User: What surface does this nanobody cover on its target, a bacterial addiction module toxin of the HicA family?

The target sequence is MPPKIKELISQLESAGFINYGGKGSHRKFRHKSGVNIIISGKTGVDAKHYQIRDVNGVLQKVTKDA

The starting nanobody is QVQLQESGGGLVQPGGSLRLSCAASGFTSDNALMSWVRQAPGEGREWVSAINLRGGNTYYADSVKGRFTIARDNVKNTLYLLMDSLKSDDTAVYYCARYDVDYTYRPANLIWGQGTQVTVSS

Structure prediction before any mutation:
Amino acid sequence: MPPKIKELISQLESAGFINYGGKGSHRKFRHKSGVNIIISGKTGVDAKHYQIRDVNGVLQKVTKDA
Amino acid sequence: QVQLQESGGGLVQPGGSLRLSCAASGFTSDNALMSWVRQAPGEGREWVSAINLRGGNTYYADSVKGRFTIARDNVKNTLYLLMDSLKSDDTAVYYCARYDVDYTYRPANLIWGQGTQVTVSS
């Protein structure tokens, strides 16, 4: 089953990404390391493939970059 | 399969200190980000701190910066949260979380412990 948008948000927040702006279901997240990502969509909706890939990509950046 | 177990919680007075531990069992890798996340009664989860295991970079929420220290013992596969100058609003269940680098798009990349209770009261 694909994850919900809510689950992607939970992953970002548990890693230290903080919502710093956006309107409606449009959320701008920033990490203290300088990495940013935008996640859109209702929290109860299945995430699209590109959203899952983008979230994994920024989490990899935070995990691998010293 | 990695499993996480927190310990070290308890009852402390304001201004006191605690050290939380998060022991990892199963497959371990340095290719991971580990975090402490807390949840007070009736509240959502609040991220506290994170450490990039490979690079050793540490990150802190503004509410705990200067009071809490995240550290890891690579030999024991144990993550620590050293908490100083505790306040009543630090009262919460503290969870450790682990994100392993994975090129898949499944939520199984994020693993949670069961939590340990910290209570700060006069």
């Amino acid at each position: 089953m694909p994850p919900k948008i809510k689950e992607l948000i939970s992953q970002l927040e548990s890693a230290g990404f903080i919502n710093y702006g956006g309107k409606g279901s449009h959320r701008k997240f920033r990490h203290k390391s300088g990495v940013n990502i935008i996640i859109s969509g209702k929290t109860g909706v299945d995430a699209k493939h590109y959203q899952i890939r983008d979230v994994n990509g920024v989490l990899q950046k935070v995990t691998k970059d010293a | 399969q990695v499993q996480l177990q927190e310990s070290g919680g308890g009852l402390v007075q304001p201004g006191g200190s605690l050290r939380l531990s998060c022991a990892a069992s199963g497959f371990t890798s340095d290719n991971a980000l580990m975090s402490w996340v807390r949840q007070a009664p009736g509240e959502g989860r609040e991220w506290v701190s994170a450490i990039n295991l490979r690079g050793g970079n540490t990150y802190y929420a503004d509410s705990v910066k200067g009071r809490f220290t995240i550290a890891r013992d690579n030999v024991k596969n144990t993550l620590y949260l050293l908490m100083d100058s505790l306040k009543s609003d630090d009262t919460a269940v503290y969870y450790c979380a682990r994100y392993d680098v994975d090129y898949t798009y499944r939520p199984a990349n994020l693993i949670w412990g069961q939590g340990t209770q910290v209570t700060v009261s006069s």

Expert: The site is mostly helical, spanning target Ser10 to Ala15 and His49 to Thr63, along with strand residue His31 and neighbouring loops. The starting nanobody itself has no reliable pose. All structures and outcomes here are computed estimates that experiments would have to confirm. Numbering runs sequentially along each chain, without an antibody scheme.

User: In the first trial, what is the expected effect of Tyr103Leu + Pro107Tyr in the binder's CDR3?

Expert: Neither original residue has dependable contacts. The pair is expected to diminish binding relative to the parent sequence, meaning the best design so far. The pose stays uncertain, so contacts cannot explain why.

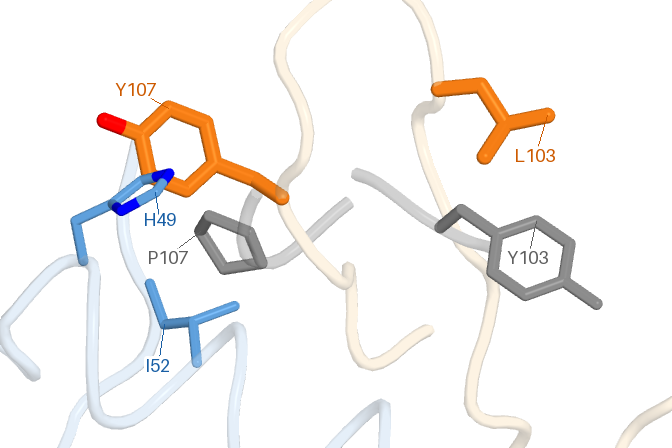
Tyr103Leu + Pro107Tyr near target His49 and Ile52, with the old binder overlaid on the new pose, old side chains gray, new ones orange and target residues blue. In every panel, a dashed line is a polar contact in that particular model; the description keeps to bonds found in a majority of the models.

User: Does Tyr59Leu + Tyr105Met weaken or strengthen the binder's grip?

Expert: These tyrosines, in CDR2 and CDR3, have no established partners, and replacing them weakens the predicted grip. Two aromatic rings are removed, but without a trustworthy pose neither can be blamed.

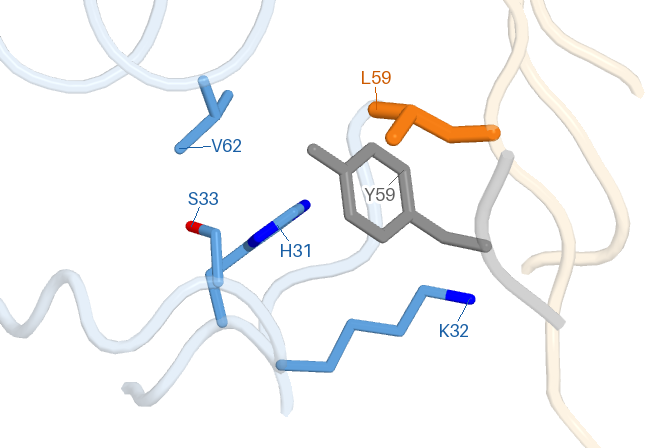
Tyr59Leu beside target His31, Lys32, Ser33 and Val62.

User: Does Asn52Asp + Leu110Ile favour binding or disfavour it?

Expert: Contacts are also unresolved for these CDR2 and CDR3 residues. The pair is predicted to disfavour binding. It adds a negative charge and shifts a branch point, with no settled structure to explain the loss. The start remains the parent sequence.

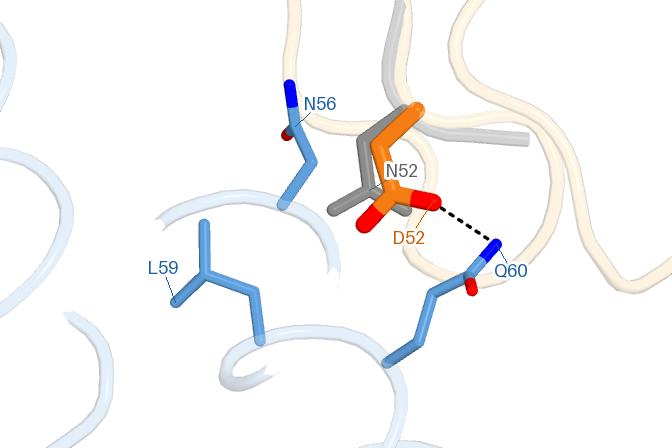
Asn52Asp near target Asn56, Leu59 and Gln60, with the old binder overlaid on the new pose.

User: What should Tyr99Ile do to binding?

Expert: Binder Tyr99, in CDR3, cannot be reliably placed against the target. The change is expected to enhance binding greatly, and it enters the parent sequence. The complex now has a defined pose, with Ile99 against target Ser14 and Ala15. A compact hydrophobic side chain probably lets this helix approach where tyrosine was too bulky.

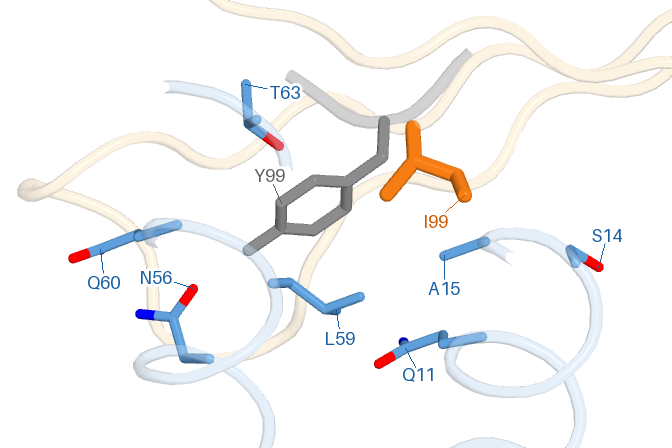
Tyr99Ile among target Gln11, Ser14, Ala15 and Leu59.

User: Is the grip weaker or stronger with Tyr103Asp?

Expert: Binder Tyr103 rests against target Lys64. The predicted grip is essentially unchanged, so tyrosine stays. Asp103 makes a backbone hydrogen bond to target Asn56, and binder Leu110 reaches target Ser10, perhaps offsetting the lost ring.

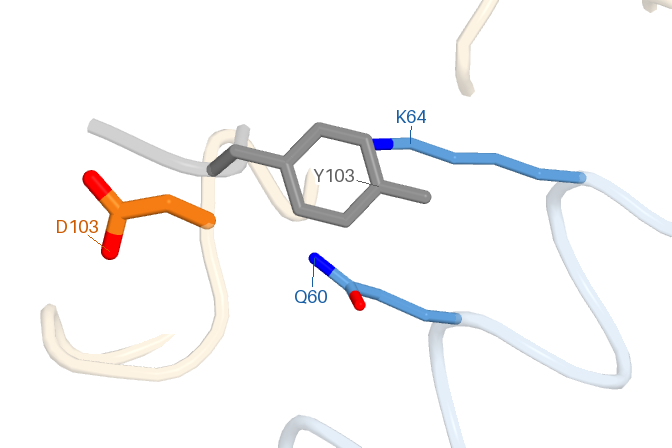
Tyr103Asp beside target Gln60 and Lys64.

User: Is Ala108Thr favourable or unfavourable?

Expert: The backbone of CDR3 Ala108 hydrogen-bonds to target Gln11. The change is predicted to be strongly unfavourable, leaving no reliable pose. Threonine's branched side chain may crowd a spot where the backbone must come close.

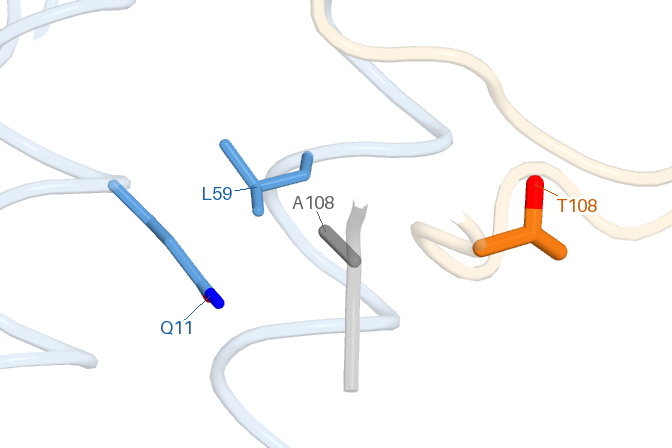
Ala108Thr near target Gln11 and Leu59, overlaid on the earlier pose.

User: What effect is expected from Tyr59His + Ile99Val?

Expert: Binder Tyr59 lies against target His31 and Ser33, and Ile99 against target Ser14 and Ala15. Binding is expected to diminish sharply. His59 only grazes target Val62, and Val99 scarcely reaches target Ser14 and Leu59. Both smaller residues probably sacrifice packing, despite new hydrogen bonds elsewhere, but their shares cannot be separated.

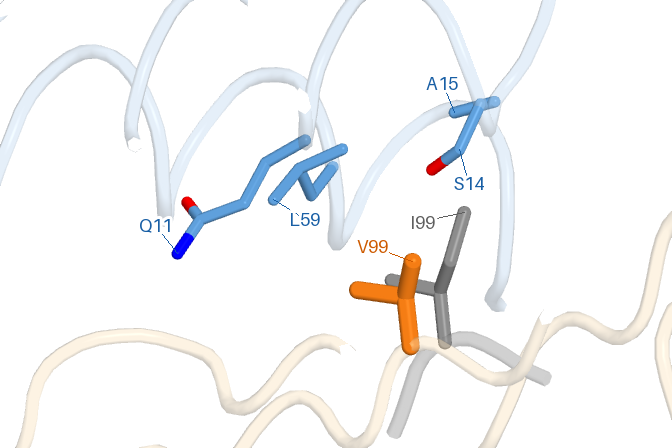
Ile99Val among target Gln11, Ser14, Ala15 and Leu59.

User: Does Arg106Lys loosen or tighten the grip?

Expert: CDR3 Arg106 just brushes target Ile52 and Asn56. The modelled grip is about the same, and arginine stays. Lysine keeps the charge and bonds to target Asn56 through its backbone, suggesting that the side chain matters little.

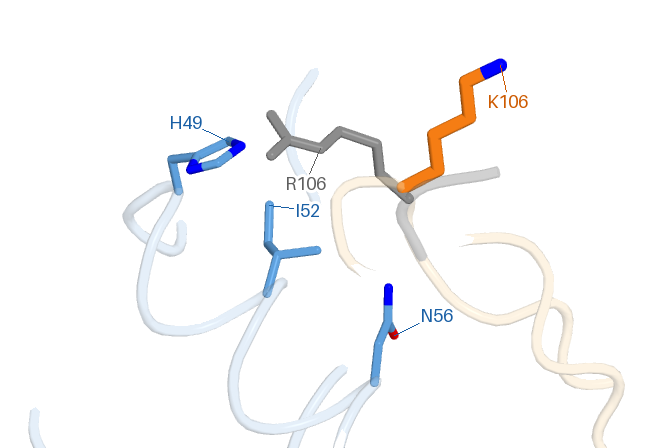
Arg106Lys near target His49, Ile52 and Asn56.

User: Does Tyr59Ser favour or disfavour binding?

Expert: Here the binder's ring against target His31 and Ser33 is replaced on its own, which is predicted to disfavour binding. Ser59 finds no lasting partner, and contacts shift elsewhere. Serine is probably too short to cover this patch.

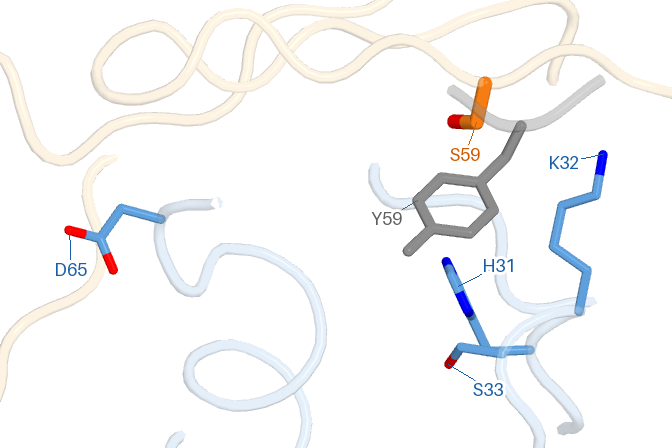
Tyr59Ser beside target His31, Lys32, Ser33 and Asp65.

User: What is the expected effect of Ser35Asn + Ala108His?

Expert: CDR1 Ser35 hydrogen-bonds to the backbone of target Ser14, while binder Ala108 bonds to target Gln11. The pair is expected to diminish binding greatly, and the pose becomes uncertain. Either larger side chain could push the target helix away.

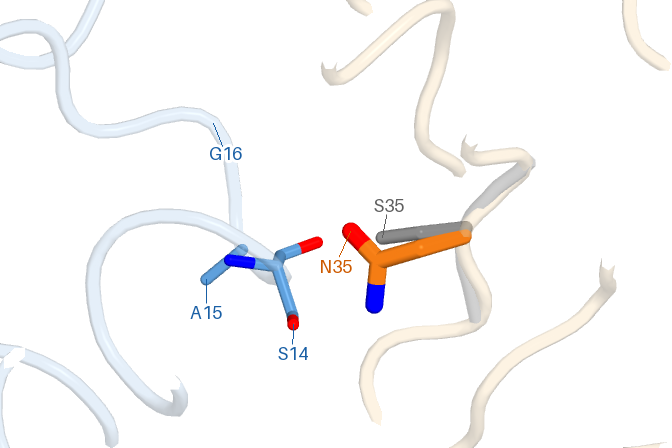
Ser35Asn near target Ser14, Ala15 and Gly16, overlaid on the earlier pose.

User: Does Val101Phe weaken or strengthen the grip?

Expert: CDR3 Val101 nestles among target Asn56, Leu59 and Gln60. The change weakens the predicted grip severely. No dependable pose remains, probably because the ring overfills a space suited to valine.

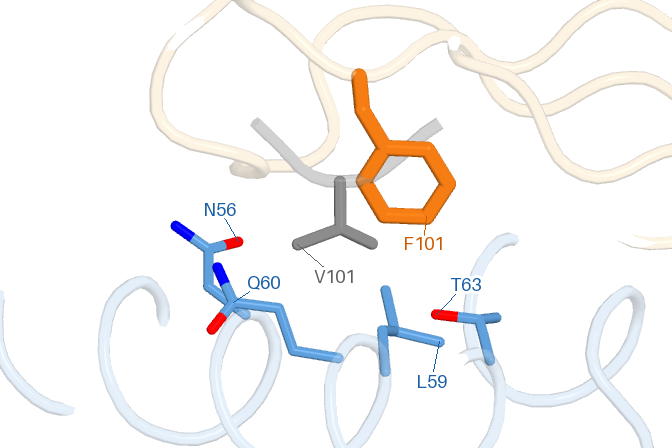
Val101Phe among target Asn56, Leu59, Gln60 and Thr63.

User: Does Leu110Val favour binding or disfavour it?

Expert: CDR3 Leu110 contacts target Gln11 and Ser14. The prediction leans neither way, so leucine stays. Valine keeps only the Gln11 contact, while binder Tyr103 gains a hydrogen bond to target Gln60. A shorter hydrophobic residue seems adequate here.

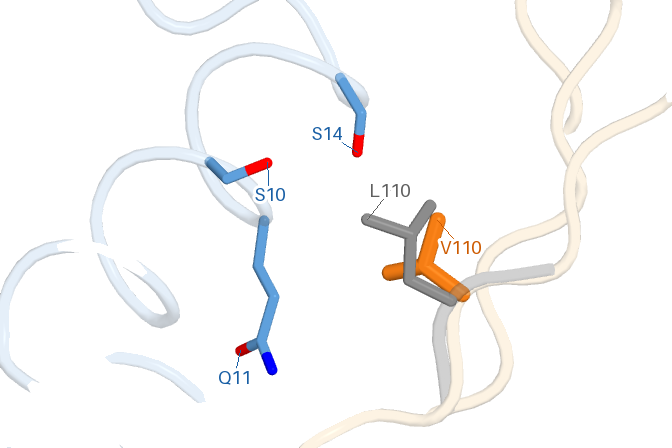
Leu110Val beside target Ser10, Gln11 and Ser14.

User: What should Val101Ser do to binding?

Expert: This again replaces the valine seated against target Asn56, Leu59 and Gln60. Binding is expected to fall steeply, with no credible pose. Small, polar serine probably cannot supply the hydrophobic packing, so avoiding bulk is not enough.

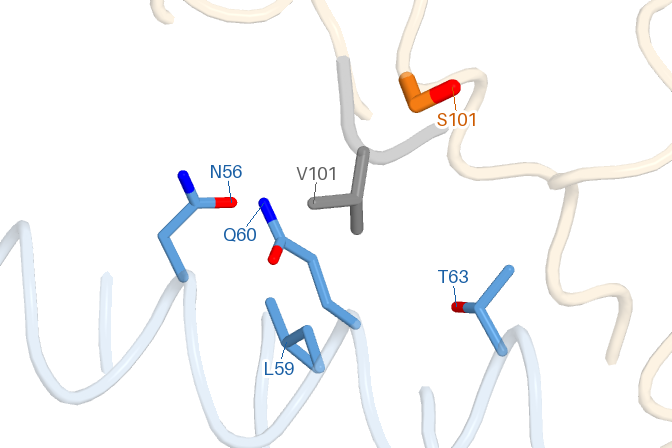
Val101Ser near target Asn56, Leu59, Gln60 and Thr63, overlaid on the earlier pose.

User: Is the grip weaker or stronger with Arg106Tyr?

Expert: The binder's arginine has only glancing contact with target Ile52 and Asn56. The computed grip is essentially unchanged, and the parent sequence stands. Like lysine, tyrosine bonds to target Asn56 through its backbone, which may explain the tolerance. Binder Arg54 also comes near the similarly charged target Lys64.

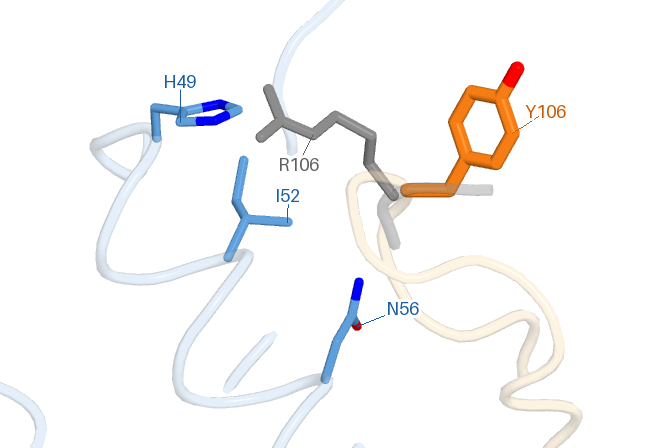
Arg106Tyr near target His49, Ile52 and Asn56.

User: Is Asn52Thr + Asp102Ser favourable or unfavourable?

Expert: Binder Asn52 hydrogen-bonds to the backbone of target Val62 and touches target Thr63, while CDR3 Asp102 skims target Asn56. The pair is predicted to favour binding, and both changes join the parent sequence.

Thr52 keeps the Thr63 contact, and Ser102 makes a backbone hydrogen bond to target Gln60. Binder Val101, Pro107 and Ala108 gain contacts with target Thr63, Ile52 and Asn56 respectively. CDR3 seems to settle closer to the helix, though neither change can take the credit alone.

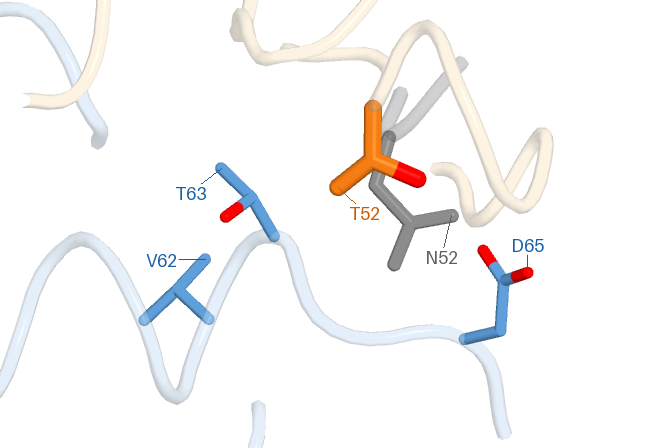
Asn52Thr beside target Val62, Thr63 and Asp65.

User: What effect is expected from Thr52Asp?

Expert: Binder Thr52 sits against target Thr63. The change is expected to diminish binding. Aspartate keeps that contact, but CDR3 rearranges its hydrogen bonds and loses packing against target Gln60. Partly burying a negative charge may be costly here.

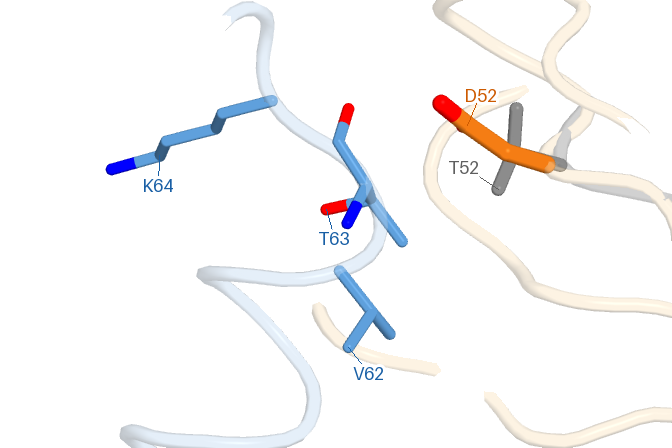
Thr52Asp beside target Val62, Thr63 and Lys64.

User: Does Tyr59Gly + Pro107Gly loosen or tighten the grip?

Expert: Binder Tyr59 now covers target His31, Lys32 and Ser33, and Pro107 meets target Pro3 and Ile52. The predicted grip is far looser. Gly59 merely grazes target Ala66, and Gly107 target Ile52 and Asn56. Lost packing and added flexibility could both contribute, from either position.

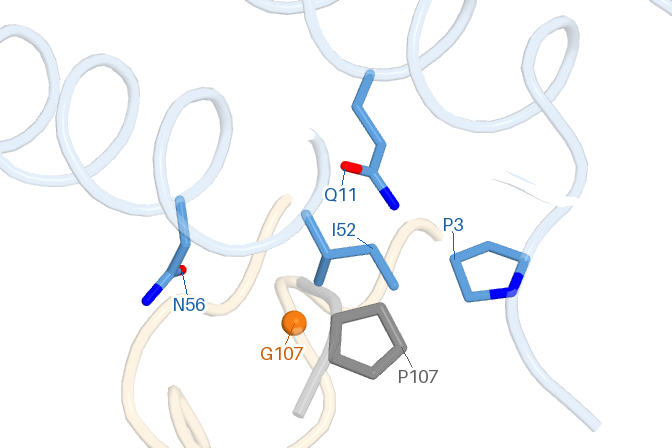
Pro107Gly among target Pro3, Gln11, Ile52 and Asn56.

User: Does Val101Trp + Tyr105Asn favour or disfavour binding?

Expert: Binder Val101 fits against target Leu59, Gln60 and Thr63, and Tyr105 against target His49. The pair is predicted to disfavour binding heavily, leaving the pose unresolved. Crowding by tryptophan would match the phenylalanine result, although this trial does not isolate it.

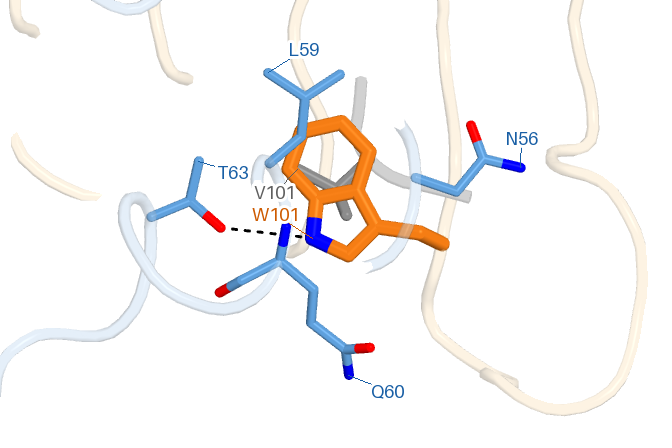
Val101Trp among target Asn56, Leu59, Gln60 and Thr63.

User: What is the expected effect of Tyr105Pro?

Expert: The binder's tyrosine leans on target His49. The change is expected to have essentially no effect and is not kept. Proline instead meets target Leu8, Val55 and Asn56, while CDR3 trades some backbone hydrogen bonds for others. Gains and losses plausibly cancel.

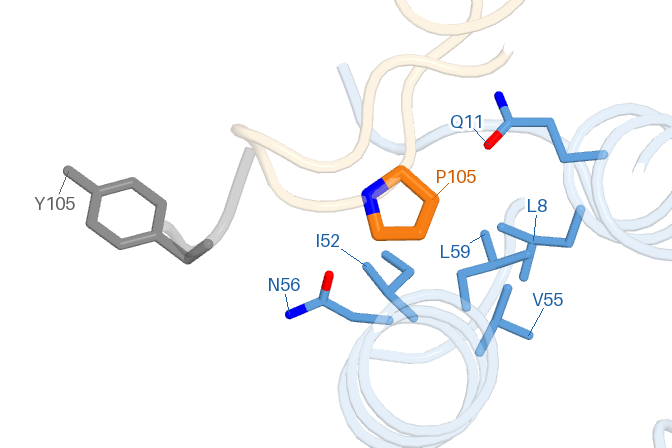
Tyr105Pro near target Leu8, Val55 and Asn56, with the old binder overlaid on the new pose.

User: Which design ranks best overall?

Expert: The one carrying Asn52Thr + Tyr99Ile + Asp102Ser, which has a confidently modelled interface and is predicted to bind far better than the start.

Its sequence is QVQLQESGGGLVQPGGSLRLSCAASGFTSDNALMSWVRQAPGEGREWVSAITLRGGNTYYADSVKGRFTIARDNVKNTLYLLMDSLKSDDTAVYYCARIDVSYTYRPANLIWGQGTQVTVSS

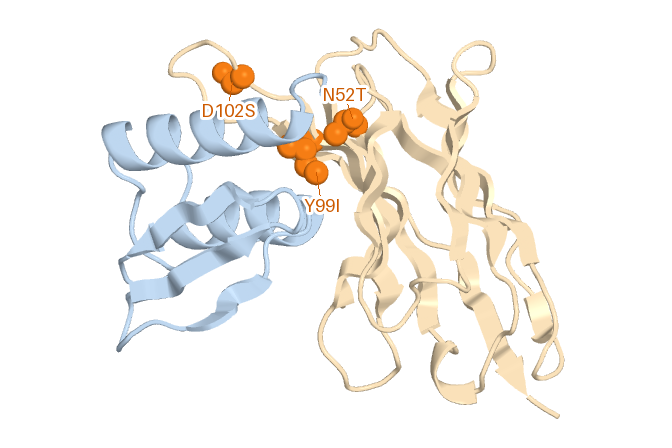
The whole final complex, with the target pale blue, the binder pale orange and side chains that differ from the start as orange spheres.

User: What does this target want from a binder?

Expert: The predictions favour compact hydrophobic side chains against the helices: binder Ile99 on target Ser14 and Ala15, and binder Val101 on target Leu59, Gln60 and Thr63. They also favour tyrosine at binder position 59, over target His31 to Ser33, and a small alanine at 108, whose backbone bonds to target Gln11 and Asn56. The small, neutral binder residues Thr52 and Ser102 are favoured as a pair. Binder Ser35 and Pro107 make contacts too, but neither is varied alone.

Binder positions 103, 105, 106 and 110 tolerate the single changes tried. The predictions argue against tyrosine at 99, an aromatic ring or serine at 101, added bulk at 108, aspartate at 52 and a short side chain at 59.